The target is a PadR N-terminal domain-containing transcription regulator from Erysipelotrichaceae: MPKKDHSKKNAFFKLELLVLSALRRQDYYGYEISGIIREHTHGMFDIKDGVLYPLLYRLEQSGYISSFTRTVRNRKRVYYHLESKGISYLDQLIVEYQSRISIIDEFIQWSKQGIEADQPK

The starting binder is a nanobody (VHH): EVQLLESGGGEVQPGGSLRLSCAASGFTVGTSIMSWYRQAPGKQREWVSVILPDGRTFYAESVKGRFTISRDNAKNTLYLQMSSLRAEDTAVYYCAKQEGYFDEFHEIWGQGTLVTVKP

Folding the sequences together gives this model.
């Protein structure tokens, strides 16, 4: 009987936000992408290879990124490049994320107002 | 109904070889993202390999050069050819089908097949 993996969705933001953001800096091969994300998020996000490679495939099929082979220290590696369509999509993802953060911040500030000040009735 | 049935596990000496099979039904292996995972006693499940619909393959560093993922689309079956086996390869091996979109990743996997590499 098949079993469902519990490493499920993050509804707060889409994982491709992190991958495309990394690729905005420069082209990377697949292994480097997870390392860059882990390092710059202080270990909070560690995208496992079993998630990363399917994600890269789907981003490539959508035209958001492309891939090419490059030889580095006598090893052939598949590198990924952020395309213009992918830049537009990333900008959309960032706006959506920032909008959600603003809404949550507004709610938090609402929750604090009754604690810090007398409010007219 | 998606079903995955792993087979081919067993006992083997260090340096030996095994071929694992994963018979699939309810979906087409050749157009799916298919993976192998393993779980050693007392450890978390570890990704081993993936084959993409376009035929590209990727491997965990610990198995690269020793394991080969493949498929037979006519038999709707996924394979893992393991060679140069080591004691640390002892685990239950699972095949998996990835489902979902960008914001919802999950995998369906079978019951597993035990591989034991004896010292």
């Amino acid at each position: 009987m098949p079993k469902k993996d519990h490493s499920k969705k993050n509804a707060f933001f889409k994982l491709e936000l992190l991958v495309l953001s990394a690729l905005r800096r420069q082209d990377y091969y697949g292994y480097e992408i997870s390392g860059i994300i882990r390092e710059h998020t202080h270990g909070m996000f560690d995208i496992k290879d079993g998630v990363l490679y399917p994600l890269l495939y789907r981003l490539e099929q959508s035209g958001y990124i492309s891939s090419f082979t490059r030889t580095v220290r006598n090893r052939k590696r598949v590198y990924y490049h952020l395309e213009s369509k992918g830049i537009s999509y990333l900008d959309q993802l960032i706006v959506e994320y920032q909008s959600r953060i603003s809404i949550i911040d507004e709610f938090i500030q609402w929750s604090k107002q009754g604690i810090e000040a007398d409010q007219p009735k | 109904e998606v079903q995955l049935l792993e087979s081919g596990g067993g006992e083997v000496q260090p340096g030996g070889s095994l071929r694992l099979s994963c018979a699939a039904s309810g979906f087409t292996v050749g157009t799916s993202i298919m993976s192998w995972y393993r779980q050693a006693p007392g450890k978390q499940r570890e990704w081993v390999s993936v084959i993409l619909p376009d035929g590209r393959t990727f491997y965990a560093e610990s198995v690269k050069g020793r394991f080969t993922i493949s498929r037979d689309n006519a038999k709707n079956t996924l394979y893992l050819q393991m060679s140069s086996l080591r004691a640390e390869d002892t685990a239950v091996y699972y095949c998996a089908k990835q489902e979902g979109y960008f914001d919802e990743f999950h995998e369906i996997w079978g019951q597993g097949t035990l591989v034991t590499v004896k010292p």

The site centers on a helical stretch of the target from Asp49 to Glu60. Tyr53, Pro54, Leu55 and Tyr57 offer aromatic and nonpolar surface, while Arg58, Glu60 and the loop residue Lys14 supply charges. The nanobody meets the target with all three CDR loops and part of its framework. Numbering is sequential along each chain and follows no antibody scheme.

All structures and outcomes here are predictions, and real binding may differ. Each mutant is compared with the template, the best design up to that point.

## Mutant 1: G100E

With G100E in CDR3, predicted affinity rises. The glycine reaches target Arg58 only through a backbone hydrogen bond, whereas glutamate lies against the arginine and forms a salt bridge with it. The charge pair apparently outweighs some lost packing, as binder Phe102 leaves target Glu16 and Leu59 and binder Asp103 sits less closely against target Lys14. This mutant becomes the template.

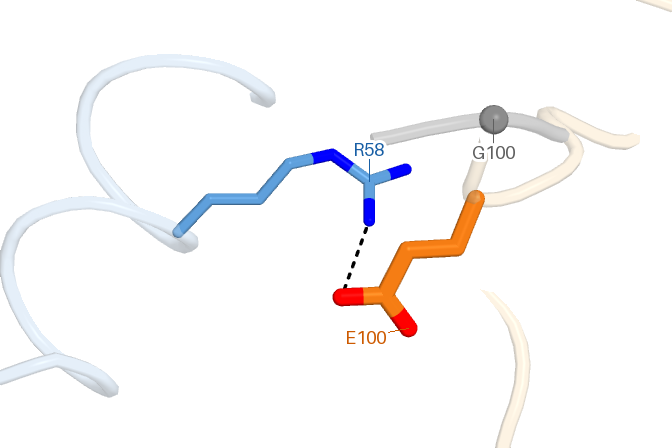
G100E beside target Arg58, with the earlier binder laid onto the new pose, the old side chain gray, the new one orange and the target blue. Only one of the repeated predictions is pictured each time, with dashes for its possible hydrogen bonds; the text counts only contacts that most of the models share.

## Mutant 2: P53F

The CDR2 substitution P53F is strongly disfavored by the calculation. Binder Pro53 rests against the ring of target Tyr57, and with phenylalanine in its place the nanobody has no reliably predicted position. The larger ring may not fit, and the loop may also miss the backbone restraint that proline provides.

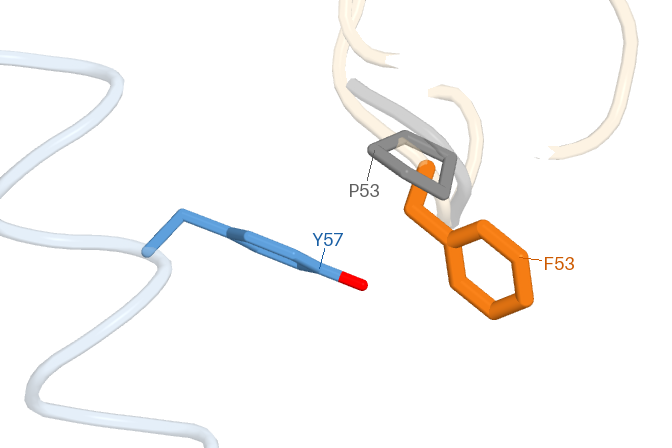
P53F laid onto the template's pose, with target Tyr57.

## Mutant 3: H106S

H106S, in CDR3, underperforms in silico. In the template, binder His106 lies against target His6, and serine keeps the same partner. The contacts therefore do not explain the drop, although a smaller side chain plausibly covers less of the target's ring.

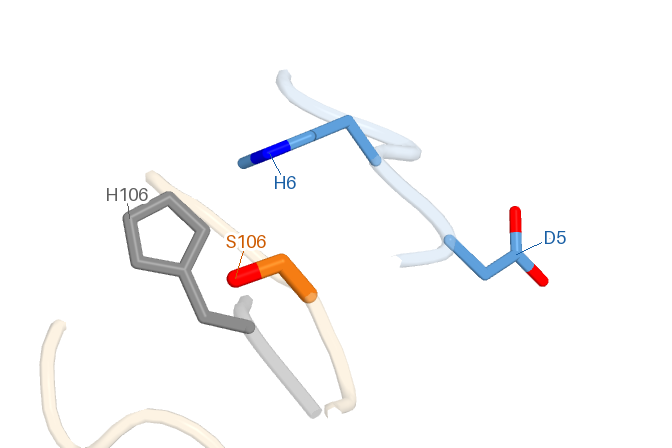
H106S with target Asp5 and His6.

## Mutant 4: R56F

R56F in CDR2 is predicted to be very harmful. Binder Arg56 makes a salt bridge with target Glu60 and a hydrogen bond to target Ser67, linking the helix to a neighboring strand. Phenylalanine has neither the charge nor the hydrogen bond donors for this, and no convincing complex emerges.

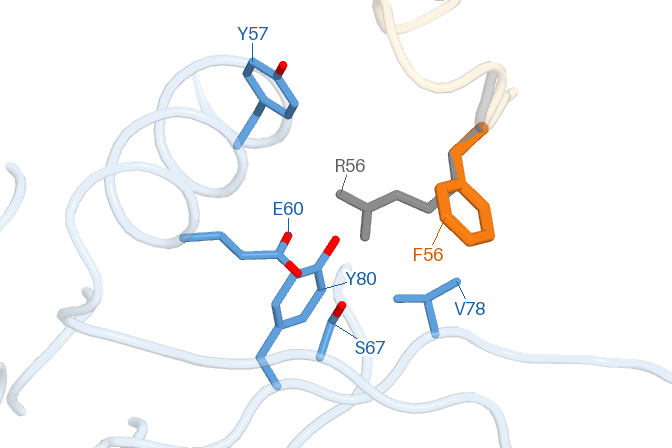
R56F laid onto the template's pose, among target Tyr57, Glu60, Ser67, Val78 and Tyr80.

## Mutant 5: P53L

When CDR2 takes P53L, predicted affinity falls. Leucine still touches target Tyr57, and binder Asp54 now leans on that ring too, so added contact is not necessarily a gain. Leucine costs less than phenylalanine, but both results suggest that proline's compact shape or rigid backbone matters here.

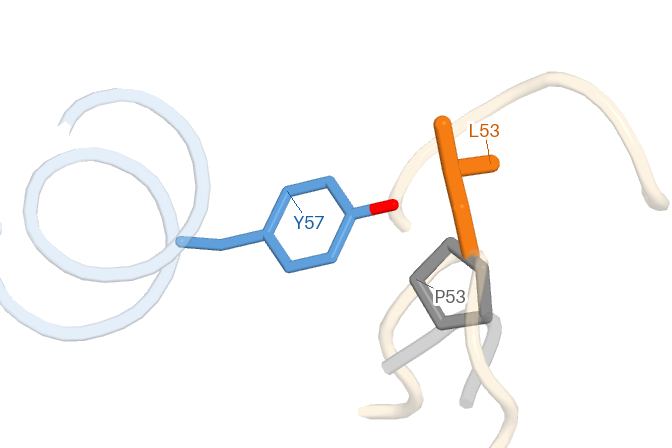
P53L next to target Tyr57.

## Mutant 6: R56H

The R56H mutant underperforms in silico by a wide margin. Its placement on the target becomes uncertain. Histidine can form hydrogen bonds, but it is shorter than arginine and mostly uncharged at neutral pH, so it probably cannot replace the links to target Glu60 and Ser67.

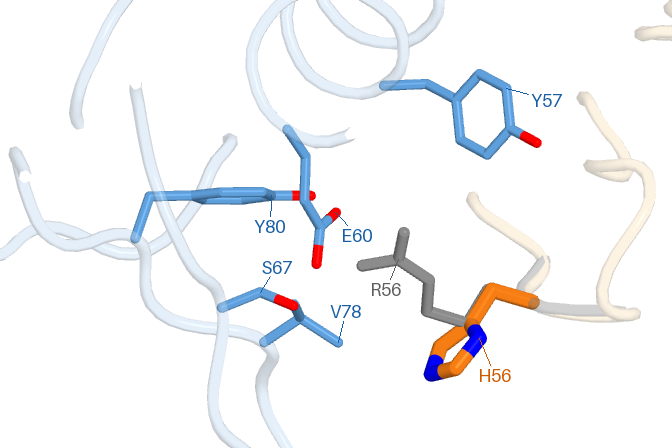
R56H overlaid on the template's pose, with target Tyr57, Glu60, Ser67, Val78 and Tyr80.

## Mutant 7: E100N

E100N in CDR3 makes predicted affinity fall sharply. A shorter, neutral amide replaces the carboxylate that pairs with target Arg58, and the calculation no longer settles on a binding arrangement. Glutamate now ranks above both glycine and asparagine, which points to its negative charge, perhaps together with its reach.

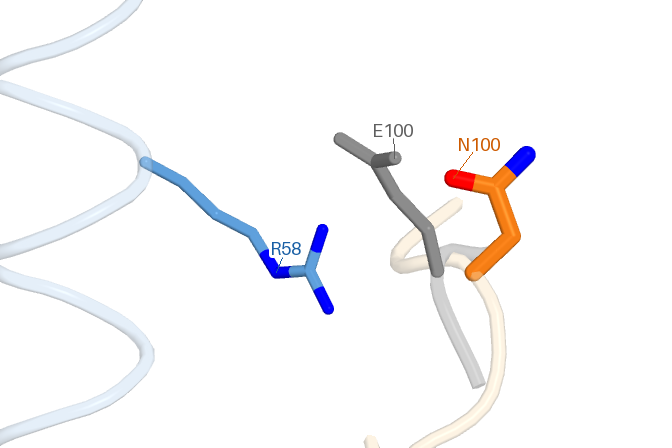
E100N beside target Arg58.

## Mutant 8: D103W

D103W, also in CDR3, is heavily disfavored by the calculation. In the template, binder Asp103 forms a salt bridge with target Lys14, while the tryptophan mutant cannot be placed with any certainty. Loss of the charge and the bulk of the indole ring could both contribute, and this one substitution does not separate them.

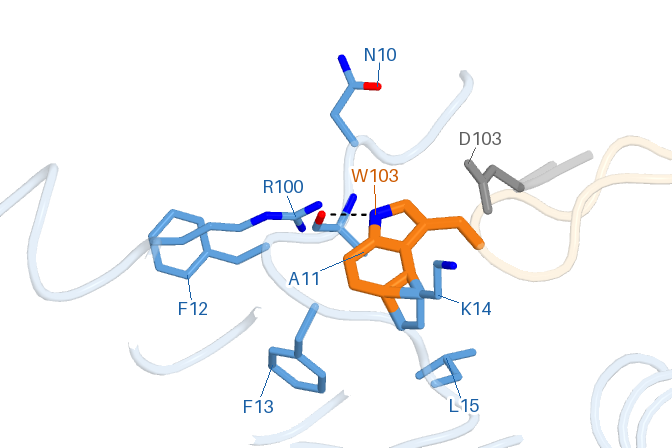
D103W with the target stretch from Asn10 to Leu15 and target Arg100.

## Mutant 9: E99W

The CDR3 substitution E99W is predicted to be harmful. Binder Glu99 only grazes target Arg58, and tryptophan finds no lasting partner, so direct contacts explain little. The glutamate may help through longer-range attraction to the target's basic residues, or the loop may accommodate a large ring poorly.

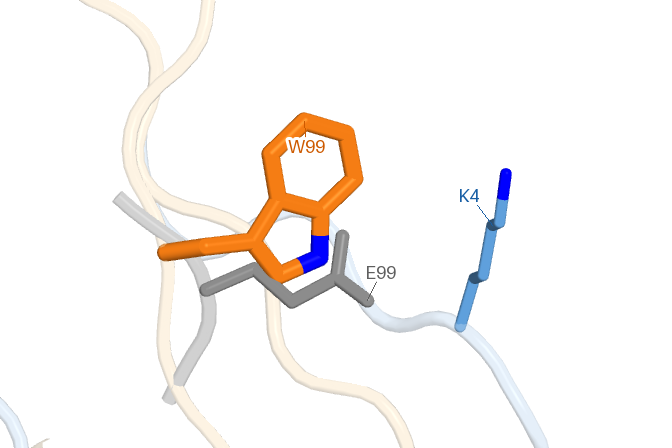
E99W with target Lys4.

## Mutant 10: F105Y

F105Y in CDR3 is predicted to be harmless, with no clear gain either. Both rings rest on target Val51, so the contact seems to tolerate an added hydroxyl without making use of it. The template keeps Phe105.

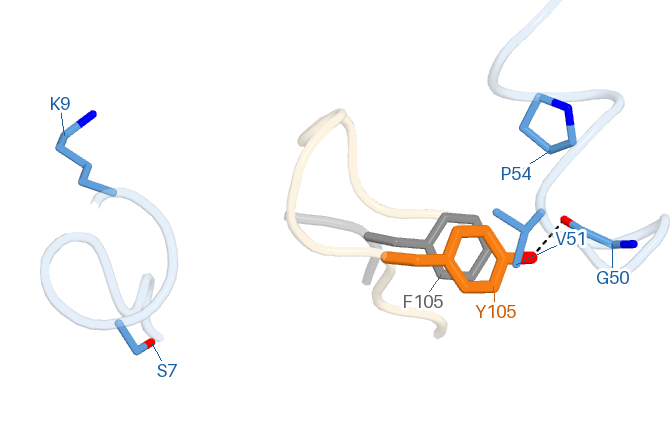
F105Y among target Ser7, Lys9, Gly50, Val51 and Pro54.

## Mutant 11: I33V

With I33V in CDR1, the nanobody underperforms in silico. Isoleucine spans target Pro54 and Tyr57, while valine, one carbon smaller, reaches only Pro54. New packing of binder Val50 on target Tyr53 and of binder Asp103 on target Lys14 does not make up the difference. The longer side chain probably fills this nonpolar spot better.

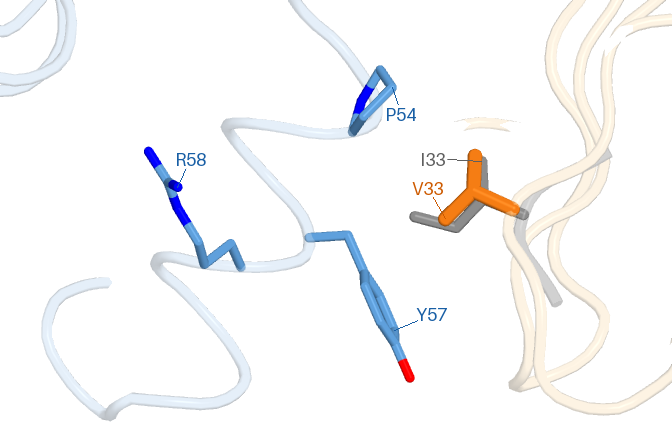
I33V facing target Pro54, Tyr57 and Arg58.

## Mutant 12: F102D

F102D in CDR3 is favored by the calculation. Binder Phe102 has no stable contact with the target in the current template, and aspartate makes none either, so the contacts leave the gain unexplained. One possibility is that an idle hydrophobic ring is better replaced by a soluble, acidic side chain near a basic part of the target. The template now carries G100E and F102D.

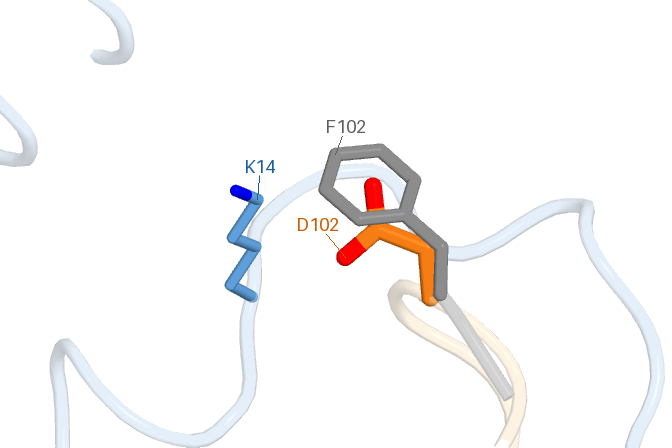
F102D with target Lys14.

## Mutant 13: I108P

Predicted affinity falls with I108P, at the end of CDR3. Neither side chain holds on to the target, yet the nanobody shifts. Binder Asp103 loses its salt bridge with target Lys14, and binder Phe105 comes away from target Val51 and Leu55. Proline restricts the backbone and removes an amide hydrogen, which may reshape the loop and disturb contacts several residues away.

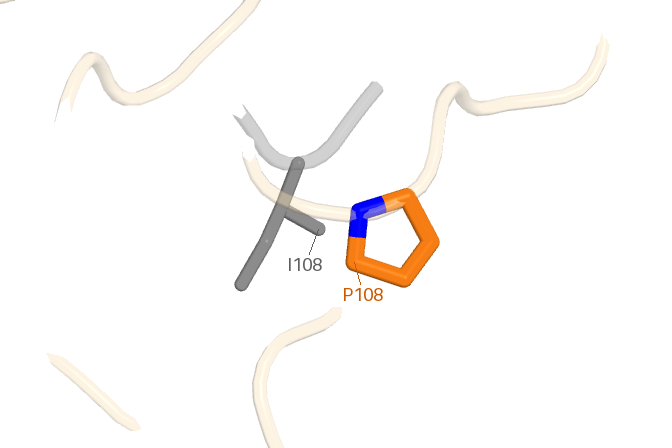
I108P with the earlier binder laid onto the new pose and no target residue near enough to draw.

## Mutant 14: P53L

P53L, now on the template containing Asp102, is again disfavored by the calculation. Leucine preserves the contact with target Tyr57, while binder Phe105 trades target Leu55 for Pro54. The same outcome in two backgrounds strengthens the inference that proline supplies something beyond a nonpolar surface.

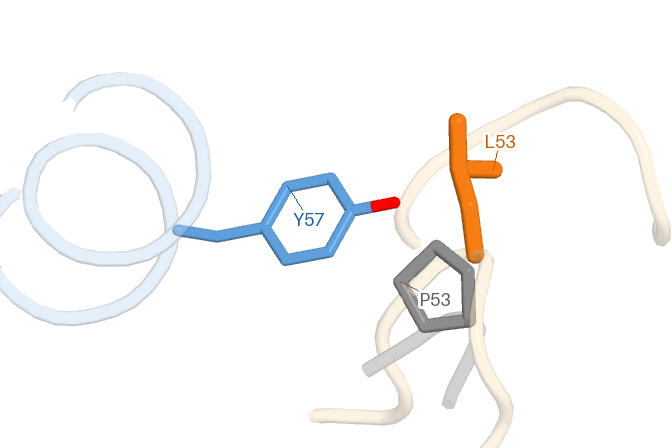
P53L in the later template, with target Tyr57.

## Mutant 15: R56Y

R56Y in CDR2 brings a steep fall in predicted affinity. As with phenylalanine and histidine, the calculation yields no dependable complex. Tyrosine's hydroxyl could in principle hydrogen bond to target Ser67, but it cannot form a salt bridge with target Glu60. All three rings lack arginine's flexibility and full positive charge, a likely reason for their shared result.

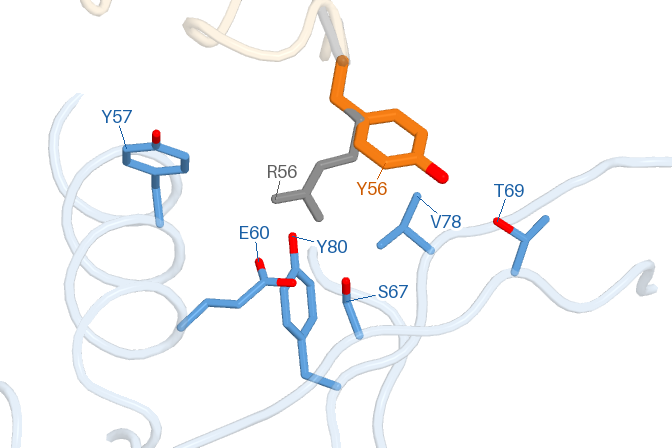
R56Y laid onto the template's pose, with target Tyr57, Glu60, Ser67, Thr69, Val78 and Tyr80.

## Mutant 16: I108K

I108K leaves predicted affinity about where it is. Lysine, like isoleucine, has no regular partner on the target. The nanobody shifts, and binder Phe105 exchanges target Leu55 for Gly50 and Pro54. Set beside I108P, this suggests that the position is more sensitive to backbone restraint than to side chain chemistry. Ile108 stays in the template.

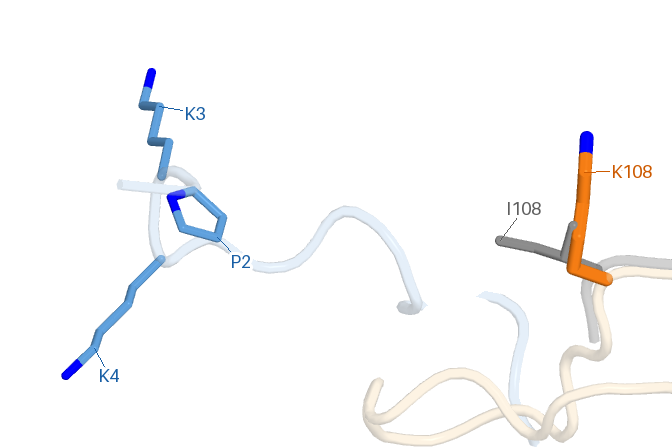
I108K with target Pro2, Lys3 and Lys4.

## Mutant 17: Q98T

Q98T, near the start of CDR3, outperforms the template in silico. Glutamine only brushes target Pro54 and Arg58, whereas threonine sits against Pro54. Its short, branched side chain carries a methyl group that plausibly suits the nonpolar proline ring. Binder Phe105 also gains contact with Pro54 and gives up target Val51. Q98T joins G100E and F102D in the template.

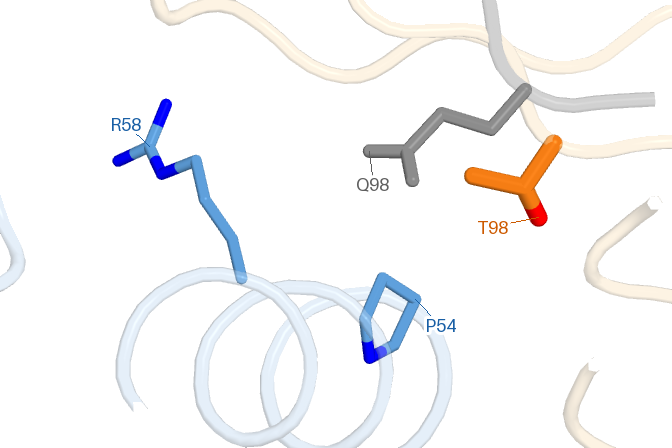
Q98T beside target Pro54 and Arg58.

## Mutant 18: L52W

L52W in CDR2 is predicted to be harmful. Leucine contacts target Tyr57 alone, while tryptophan spreads across target Tyr53, Leu56 and Tyr57. The wider footprint does not account for the drop. The large ring may fit only with strain, or crowd the CDR2 residues around it, and the template retains Leu52.

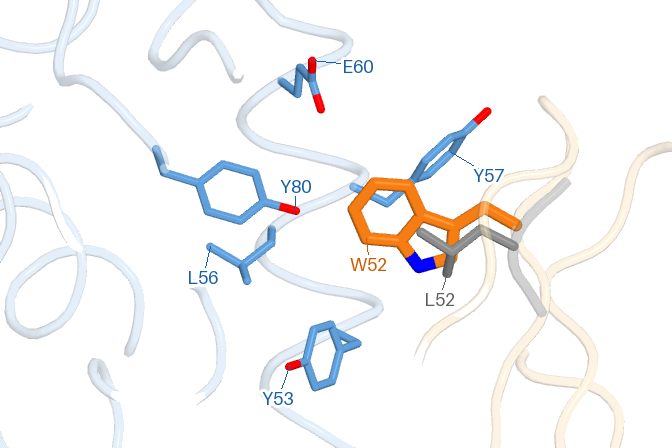
L52W among target Tyr53, Leu56, Tyr57, Glu60 and Tyr80.

## The best design

Mutant 17, which combines Q98T, G100E and F102D, is the best of the series. It far outperforms the starting nanobody in silico, and its interface is predicted with moderate confidence.

Its sequence is: EVQLLESGGGEVQPGGSLRLSCAASGFTVGTSIMSWYRQAPGKQREWVSVILPDGRTFYAESVKGRFTISRDNAKNTLYLQMSSLRAEDTAVYYCAKTEEYDDEFHEIWGQGTLVTVKP

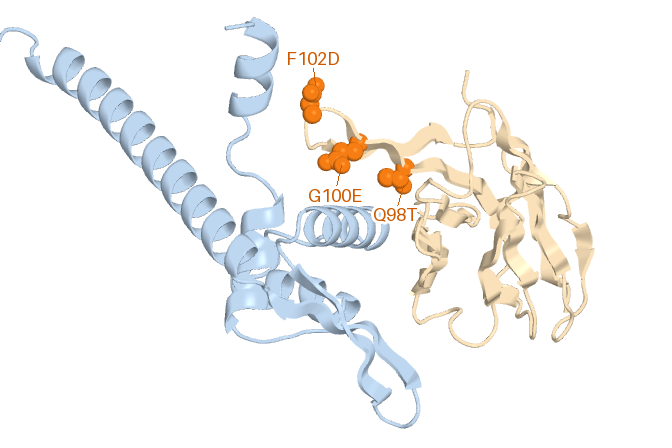
The final complex, with the target pale blue, the binder pale orange and the side chains that differ from the start shown as orange spheres.

## What this target wants from a binder

The predictions favor a nonpolar patch fitted to the target's helical surface. Binder Ile33 and Thr98 meet target Pro54, while binder Leu52 and Pro53 meet target Tyr57. Binder Trp47, Val50 and Phe58 gather around target Tyr53, although no mutant tests them. Binder Phe105 covers target Pro54, Leu55 and Arg58, and tyrosine does about as well at that position in an earlier template.

They also favor complementary charges around this patch: binder Arg56 for target Glu60, with a hydrogen bond to target Ser67, binder Glu100 for target Arg58, and binder Asp103 for target Lys14. Every tested replacement of these three charged binder residues carries a large predicted penalty. At binder position 102, aspartate is preferred to phenylalanine even without a direct partner.

The substitutions to avoid, according to the calculation, are those that remove these salt bridges, enlarge binder Leu52 or Pro53, shorten Ile33 or His106, or put tryptophan at 99 or proline at 108. No added bulky ring improves the prediction, and matched charge and close fit appear to matter more than extra contact.